Scientist: The target is a DUF1353 domain-containing protein from Hydrogenophaga.

Target sequence: MTDELQVVRYRSGYRYVLDEQYEQYVASAGIFPVEPGGNEFVQLTIDGRLIMRRWYAWDGASGPAYNDKAFVRPSLTHDGLCQLWQLGIVDDAGRAAADKLLGKMLRHDMQIVAARMPWVTRKAFTALSYVRPLWVVRGVSWYSEHIANKDPGEVLTAP

Starting minibinder: GIEKKAEKIAKKIVDYLKEMEEYKNMSEEDYEELVKSLTIEFTVLLSTSKKYGVSVEEYRDELKEMFNALSKKGEEQLDIYLKELN

Folding the sequences together gives this model.
Amino acid sequence: MTDELQVVRYRSGYRYVLDEQYEQYVASAGIFPVEPGGNEFVQLTIDGRLIMRRWYAWDGASGPAYNDKAFVRPSLTHDGLCQLWQLGIVDDAGRAAADKLLGKMLRHDMQIVAARMPWVTRKAFTALSYVRPLWVVRGVSWYSEHIANKDPGEVLTAP
Amino acid sequence: GIEKKAEKIAKKIVDYLKEMEEYKNMSEEDYEELVKSLTIEFTVLLSTSKKYGVSVEEYRDELKEMFNALSKKGEEQLDIYLKELN
């Protein structure tokens, strides 16, 4: 009776976990679902509202020592759209639009973060906001074409 | 390699900026931070340009915006820096 297996279901490797539902309209980026839907953590409505539920986990961006705060929101949206693409909710055109949206969001958020920096660093980070998204997007597109056949990660059990 | 090329270009840009009113009195610490930031960015830009076979010239408009964000006269040297980045 009490020997029933107690199991924790978790995913490893994630740097961030969403603490509050996040919603974003992506219709202005031209992103609409093939059919509305998703899974228990990410959904896209017919009118282009992306819904990212509490406890959604993602890794964010990795790379040189850059300010992670500027990448958190753009990488969340991008990760959710990529997952919807893997599910068939977002088609290949929407997947490409998600890469462009990543660059636009990164530029925007870098400029917000820059505004809080000391004057010389603020000028540098603002200036970088025009160029850094170019190579971030190029790298993400390369990863999508060459690596993204892999599943988002195994559900593991413990014990 | 690429990082040393990026650093040389970054120093050239910041040395030019030092002659401008906005940057005339920047501290040694500010100088080093600006050079470091530009070096990192150009290192990555040049590396991705080489990896994907994309000329840095294709980023001319974005580099123009970048230099104009650094100073109002920043784009006056754009062609010089583009040639050195290539």

Colleague: Every structure and outcome here is a computer prediction, with nothing measured at the bench.

Scientist: The first round is L38->I + E41->Y. Binder L38 grazes target L128. E41 lies against L128, salt-bridges to R132 and hydrogen-bonds to its backbone and to W135. What happens?

Colleague: The predicted effect is strongly negative, with no reliable placement of the binder. Losing the glutamate's polar bonds is a plausible cause, though the substitutions aren't separated.

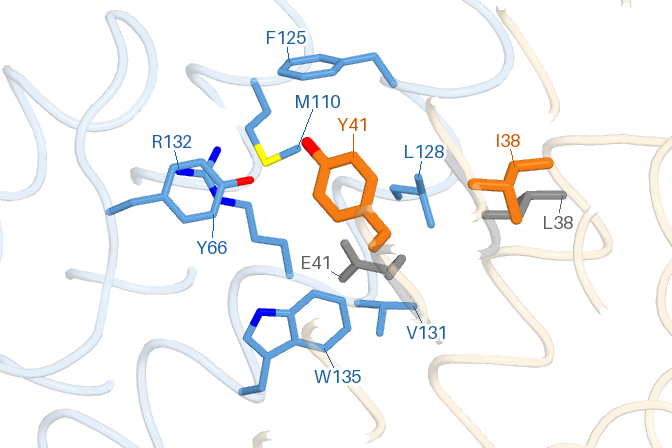
L38->I + E41->Y near target L128, R132 and W135, with old side chains gray, new ones orange and target residues blue. Here and below, any dashes link polar atoms that lie close in one sampled model; the discussion ignores those that don't recur across predictions.

Scientist: What about I40->E, in the binder's second helix? I40 makes no lasting contact with the target.

Colleague: It ranks higher and becomes the incumbent. E40 makes none either, so the contacts don't explain the gain.

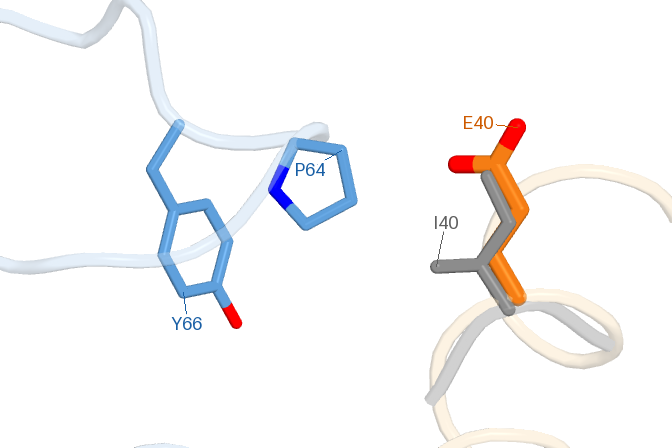
I40->E with target P64 and Y66.

Scientist: With E40 in place, take V54->A + L70->Q. Loop residue V54 touches target R138, and L70, in the third helix, touches target A127.

Colleague: That ranks far lower, and the binding arrangement is uncertain. Shrinking one nonpolar side chain and making another polar may weaken both contacts.

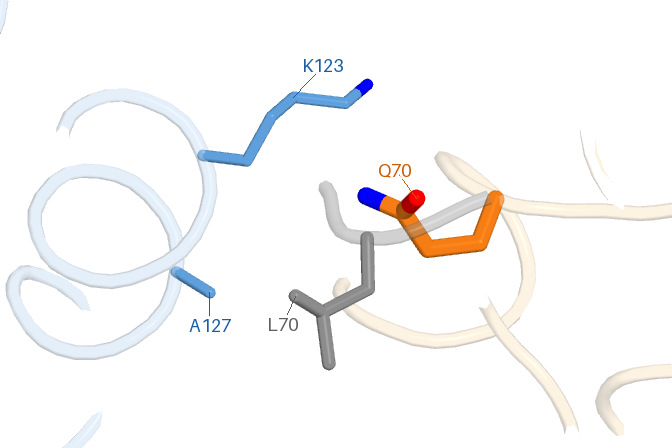
L70->Q overlaid on the earlier pose, beside target K123 and A127.

Scientist: And L63->V, where the leucine just brushes target V131?

Colleague: The predicted effect is negative. Valine still brushes V131, so the contacts say little. Its branching near the backbone may suit the helix less well.

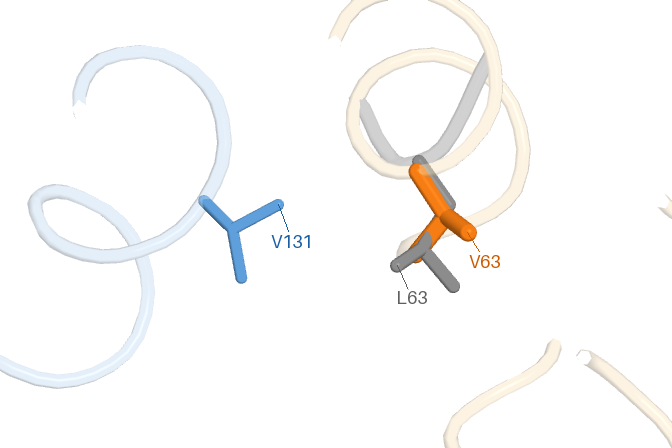
L63->V beside target V131.

Scientist: Next is E22->A + Y52->F + Y59->M + L70->A. E22 salt-bridges to target K123, Y52 rests against target R138, G139 and W142, and Y59 and L70 meet target L134 and A127, respectively.

Colleague: It ranks much lower, with no trustworthy complex. A charge pair is removed and other contacting side chains are trimmed, so no single substitution can be blamed.

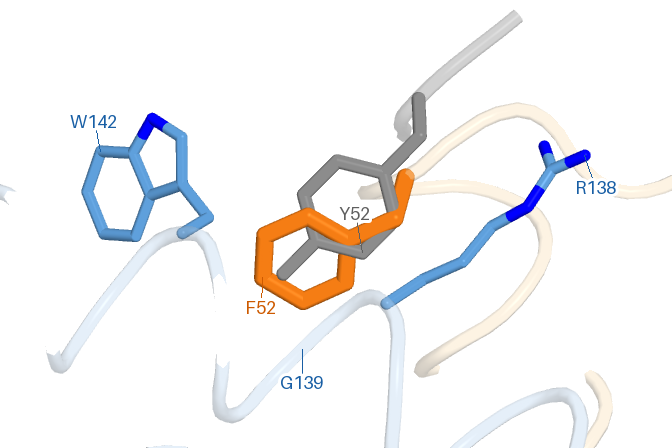
Y52->F with target R138, G139 and W142.

Scientist: How does S37->K fare? The serine only skims target A124 and L128.

Colleague: The predicted effect is neutral, and the incumbent stays. Lysine settles against A124, presumably through its hydrocarbon stem, without evident benefit.

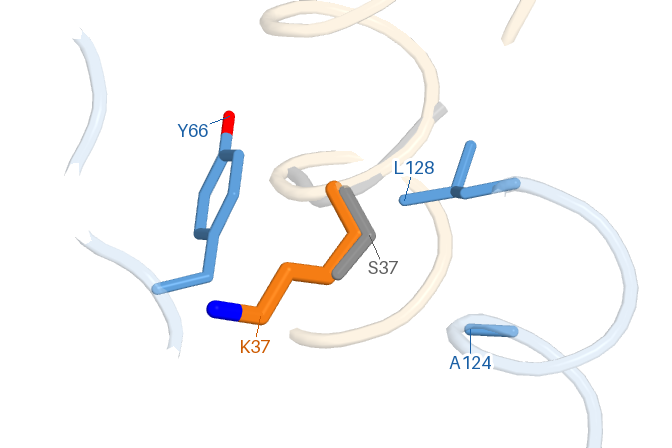
S37->K near target A124 and L128.

Scientist: Consider E33->I + Y59->R + A69->P + L70->V. E33 grazes target T121, Y59 touches target L134, and L70 touches target A127. A69 sits against target A127 and Y130, with a backbone hydrogen bond to K123.

Colleague: The predicted effect is sharply negative, leaving the binder's position unresolved. Proline is one suspect, since it lacks the amide hydrogen that helices rely on, but it isn't tested alone.

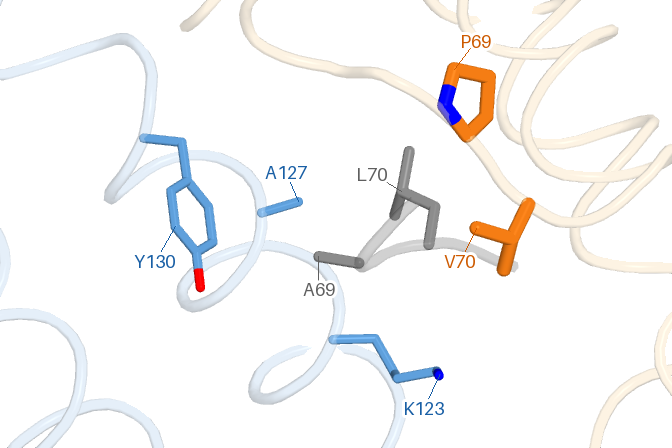
A69->P and L70->V overlaid on the earlier pose, near target K123, A127 and Y130.

Scientist: What of V54->I + M66->L? V54 meets target R138, while M66 lies across target A127 and V131.

Colleague: The pair ranks far lower and yields no dependable pose. Both substitutions stay hydrophobic, which suggests that shape matters at one or both positions.

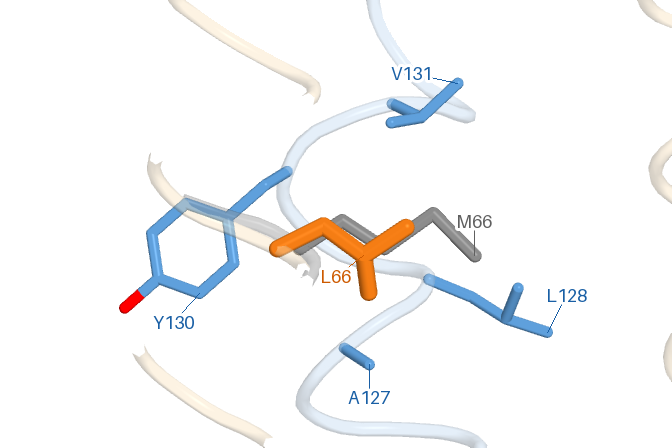
M66->L overlaid on the earlier pose, near target A127 and V131.

Scientist: Now L45->M. This second-helix leucine rests on target V131.

Colleague: It ranks lower. Methionine contacts target W135 instead, so leucine may fit better against V131.

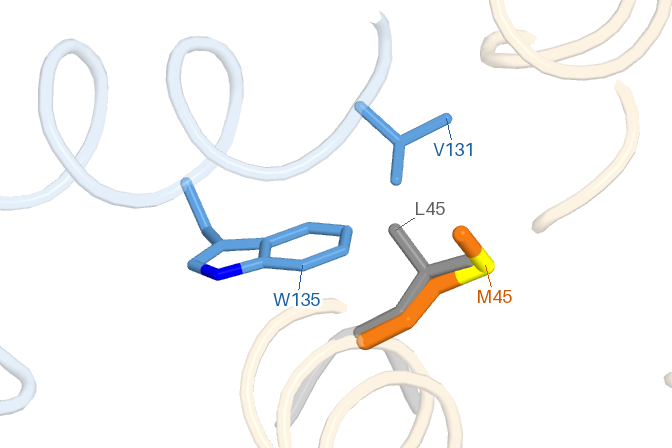
L45->M with target V131 and W135.

Scientist: Binder D30 sits against target V120. What does D30->F do?

Colleague: The predicted effect is strongly negative. F30 still touches V120, and binder Y23 and M26 join it there, but L34 loses target V120 and A124. Binder E22 also replaces Y23 against target W119. The bulky ring seems to rearrange this end of the interface.

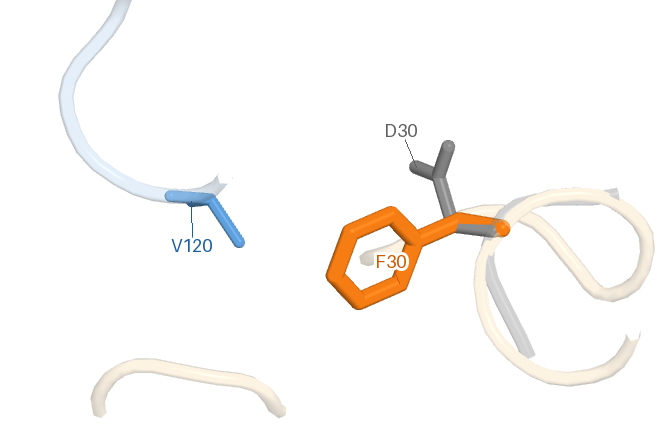
D30->F beside target V120, with the old binder overlaid on the new pose.

Scientist: And M66->L alone, at the contact with target A127 and V131?

Colleague: It ranks far lower, without a credible docking arrangement. This substitution could therefore account for the earlier drop alongside V54->I. Methionine's slender, flexible chain probably fits where branched leucine does not.

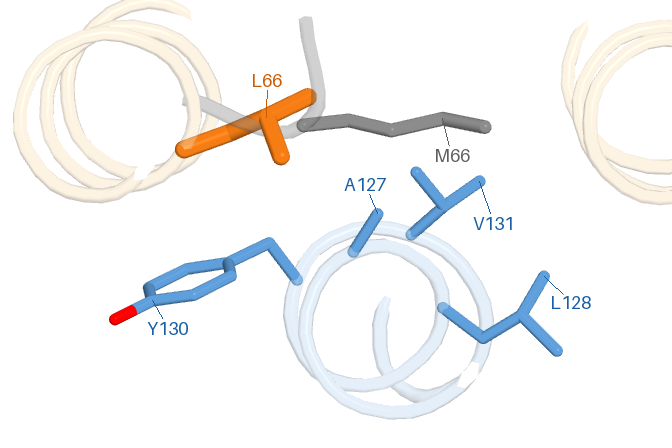
M66->L with target A127, Y130 and V131.

Scientist: Then E41->A. The glutamate contacts target L128 and makes those polar bonds with R132 and W135.

Colleague: The predicted effect is negative. Alanine touches target V131 but cannot make those bonds. Elsewhere, binder E33 and S37 gain contacts while Y23, M66 and A69 lose some, suggesting that E41 helps set the binder's position.

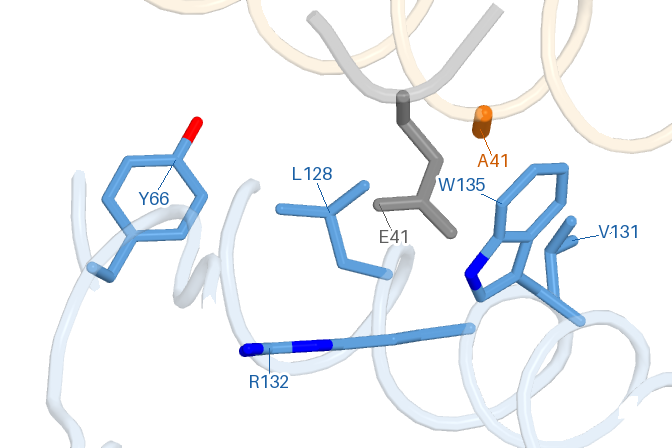
E41->A near target V131, R132 and W135.

Scientist: What about Y52->V, replacing the ring against target R138, G139 and W142?

Colleague: That ranks much lower. Valine keeps only W142. Some contacts form elsewhere, but binder E41 loses its hydrogen bond to the target R132 backbone, and L34 and A69 lose contacts too. A broad ring seems necessary to span this patch.

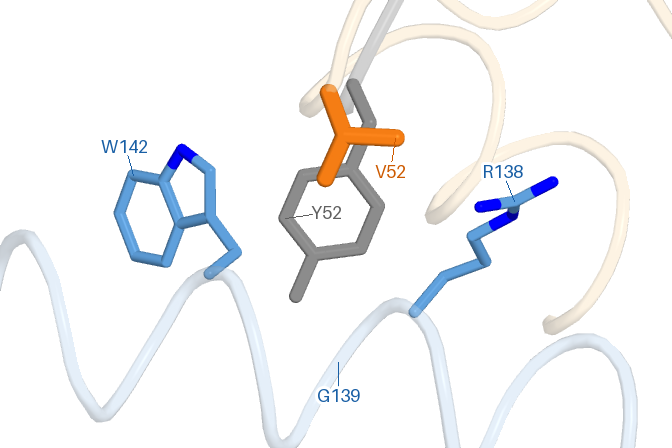
Y52->V with target R138, G139 and W142.

Scientist: Take S37->I + Y52->F. S37 skims target A124 and L128, and Y52 covers that same patch.

Colleague: The predicted effect is positive, and both substitutions enter the incumbent. I37 nestles against target A124 and F125, F52 keeps R138 and W142, and binder M26 reaches target W119. Added hydrophobic contact may help, and the tyrosine hydroxyl looks dispensable, but the credit can't be divided.

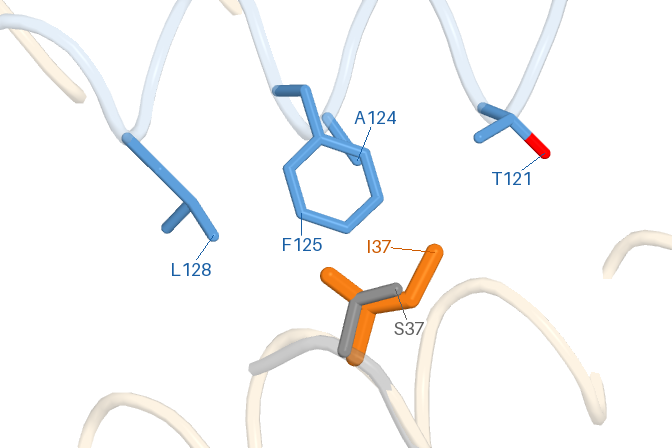
S37->I near target A124, F125 and L128.

Scientist: On that design comes E33->T + V44->N + S47->M + K51->F. E33 grazes target T121, V44 touches target P64 and W135, and neither S47 nor K51 has a persistent target contact.

Colleague: This ranks higher, and the whole set carries forward. F51 meets target W142, and binder F52 gains target G139. N44 keeps W135 but not P64, T33 still grazes T121, and M47 has no lasting contact. The extra ring against tryptophan is a reasonable explanation, though it isn't isolated.

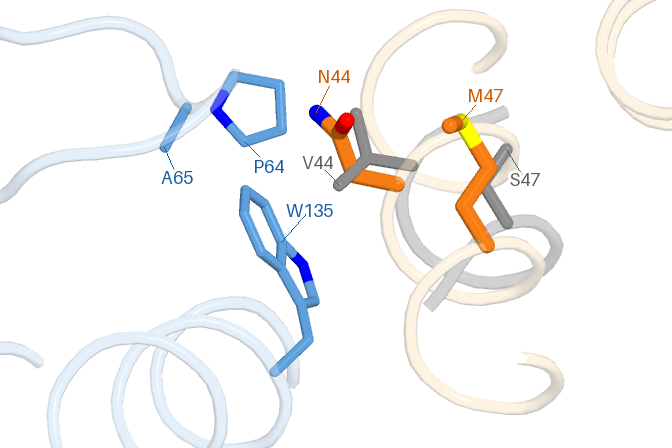
V44->N and S47->M near target P64, A65 and W135.

Scientist: How about L45->V + F52->D + Y59->H + M66->L? L45 touches target V131 and W135, F52 covers target R138, G139 and W142, and M66 spans target A127 and V131. Y59 contacts target L134 and hydrogen-bonds to R138.

Colleague: It ranks far below the incumbent. D52 salt-bridges to R138 but gives up the ring's contacts. V45 loses V131, and H59 touches R138 without the hydrogen bond or L134. L66 keeps methionine's partners, although that substitution was costly alone. The new charge pair apparently cannot offset the combined changes.

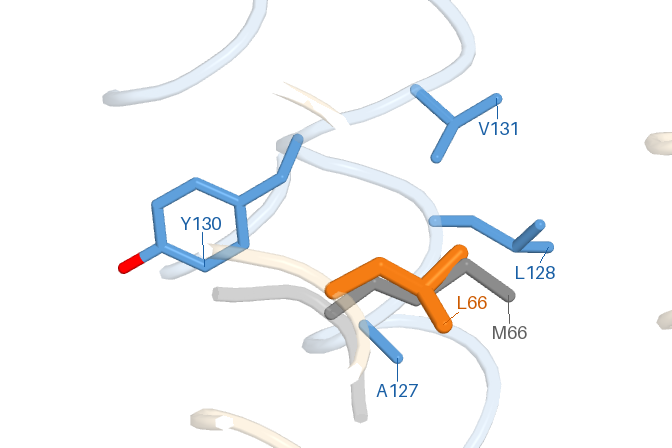
M66->L near target A127, L128 and V131.

Scientist: And E41->K + L63->F + E65->R + L70->M? E41 has its network with target L128, R132 and W135. L63, E65 and L70 touch target V131, Y130 and A127, respectively.

Colleague: The predicted effect is heavily negative. K41 keeps L128 but loses the polar bonds and puts positive charge beside target R132. R65 keeps Y130 but approaches target R107. F63 adds W135, and M70 stays on A127. Charge repulsion probably contributes, though the substitutions aren't separated.

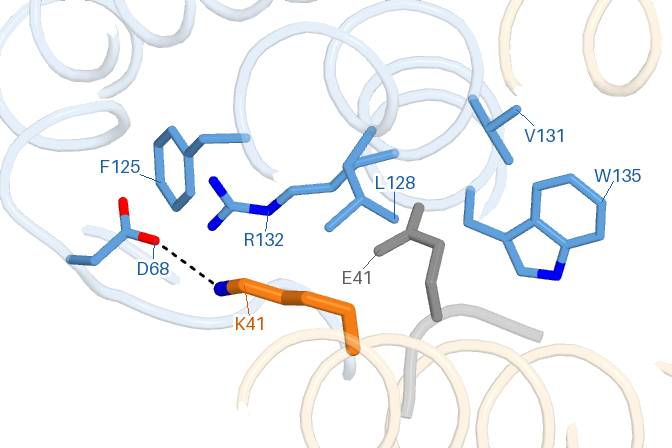
E41->K near target L128, R132 and W135.

Scientist: Which design ranks highest overall?

Colleague: The one carrying I40->E, then S37->I + Y52->F, then E33->T + V44->N + S47->M + K51->F. It ranks far higher than the start, with a confidently predicted interface.

Final sequence: GIEKKAEKIAKKIVDYLKEMEEYKNMSEEDYETLVKILTEEFTNLLMTSKFFGVSVEEYRDELKEMFNALSKKGEEQLDIYLKELN

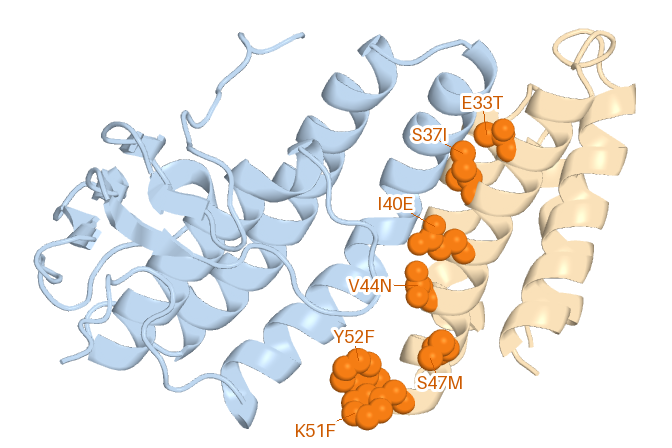
The final complex, with the target pale blue, the binder pale orange and side chains that differ from the start as orange spheres.

Scientist: So what does this target want from a binder?

Colleague: The predictions favor mostly nonpolar coverage of its helical stretch from W119 to W142, with a well-placed negative charge. On the binder, that means glutamate at 41 for target R132 and W135, methionine at 66 across target A127 and V131, and an aromatic ring at 52 over target R138, G139 and W142. Leucines at 45 and 63 suit target V131.

With less certainty, since they arrive alongside other substitutions, they favor isoleucine at 37 against target A124 and F125, and phenylalanine at 51 against target W142. Glutamate at 40 helps without an obvious contact. Binder E22, V54, Y59, A69 and L70 also line the interface, but are never tested singly.

They disfavor a bulky ring at 30, a small side chain at 52, and leucine at 66, however conservative that looks. Positive charges facing target R132 or R107, and proline in the third helix, also look worth avoiding, though that evidence comes only from combined substitutions.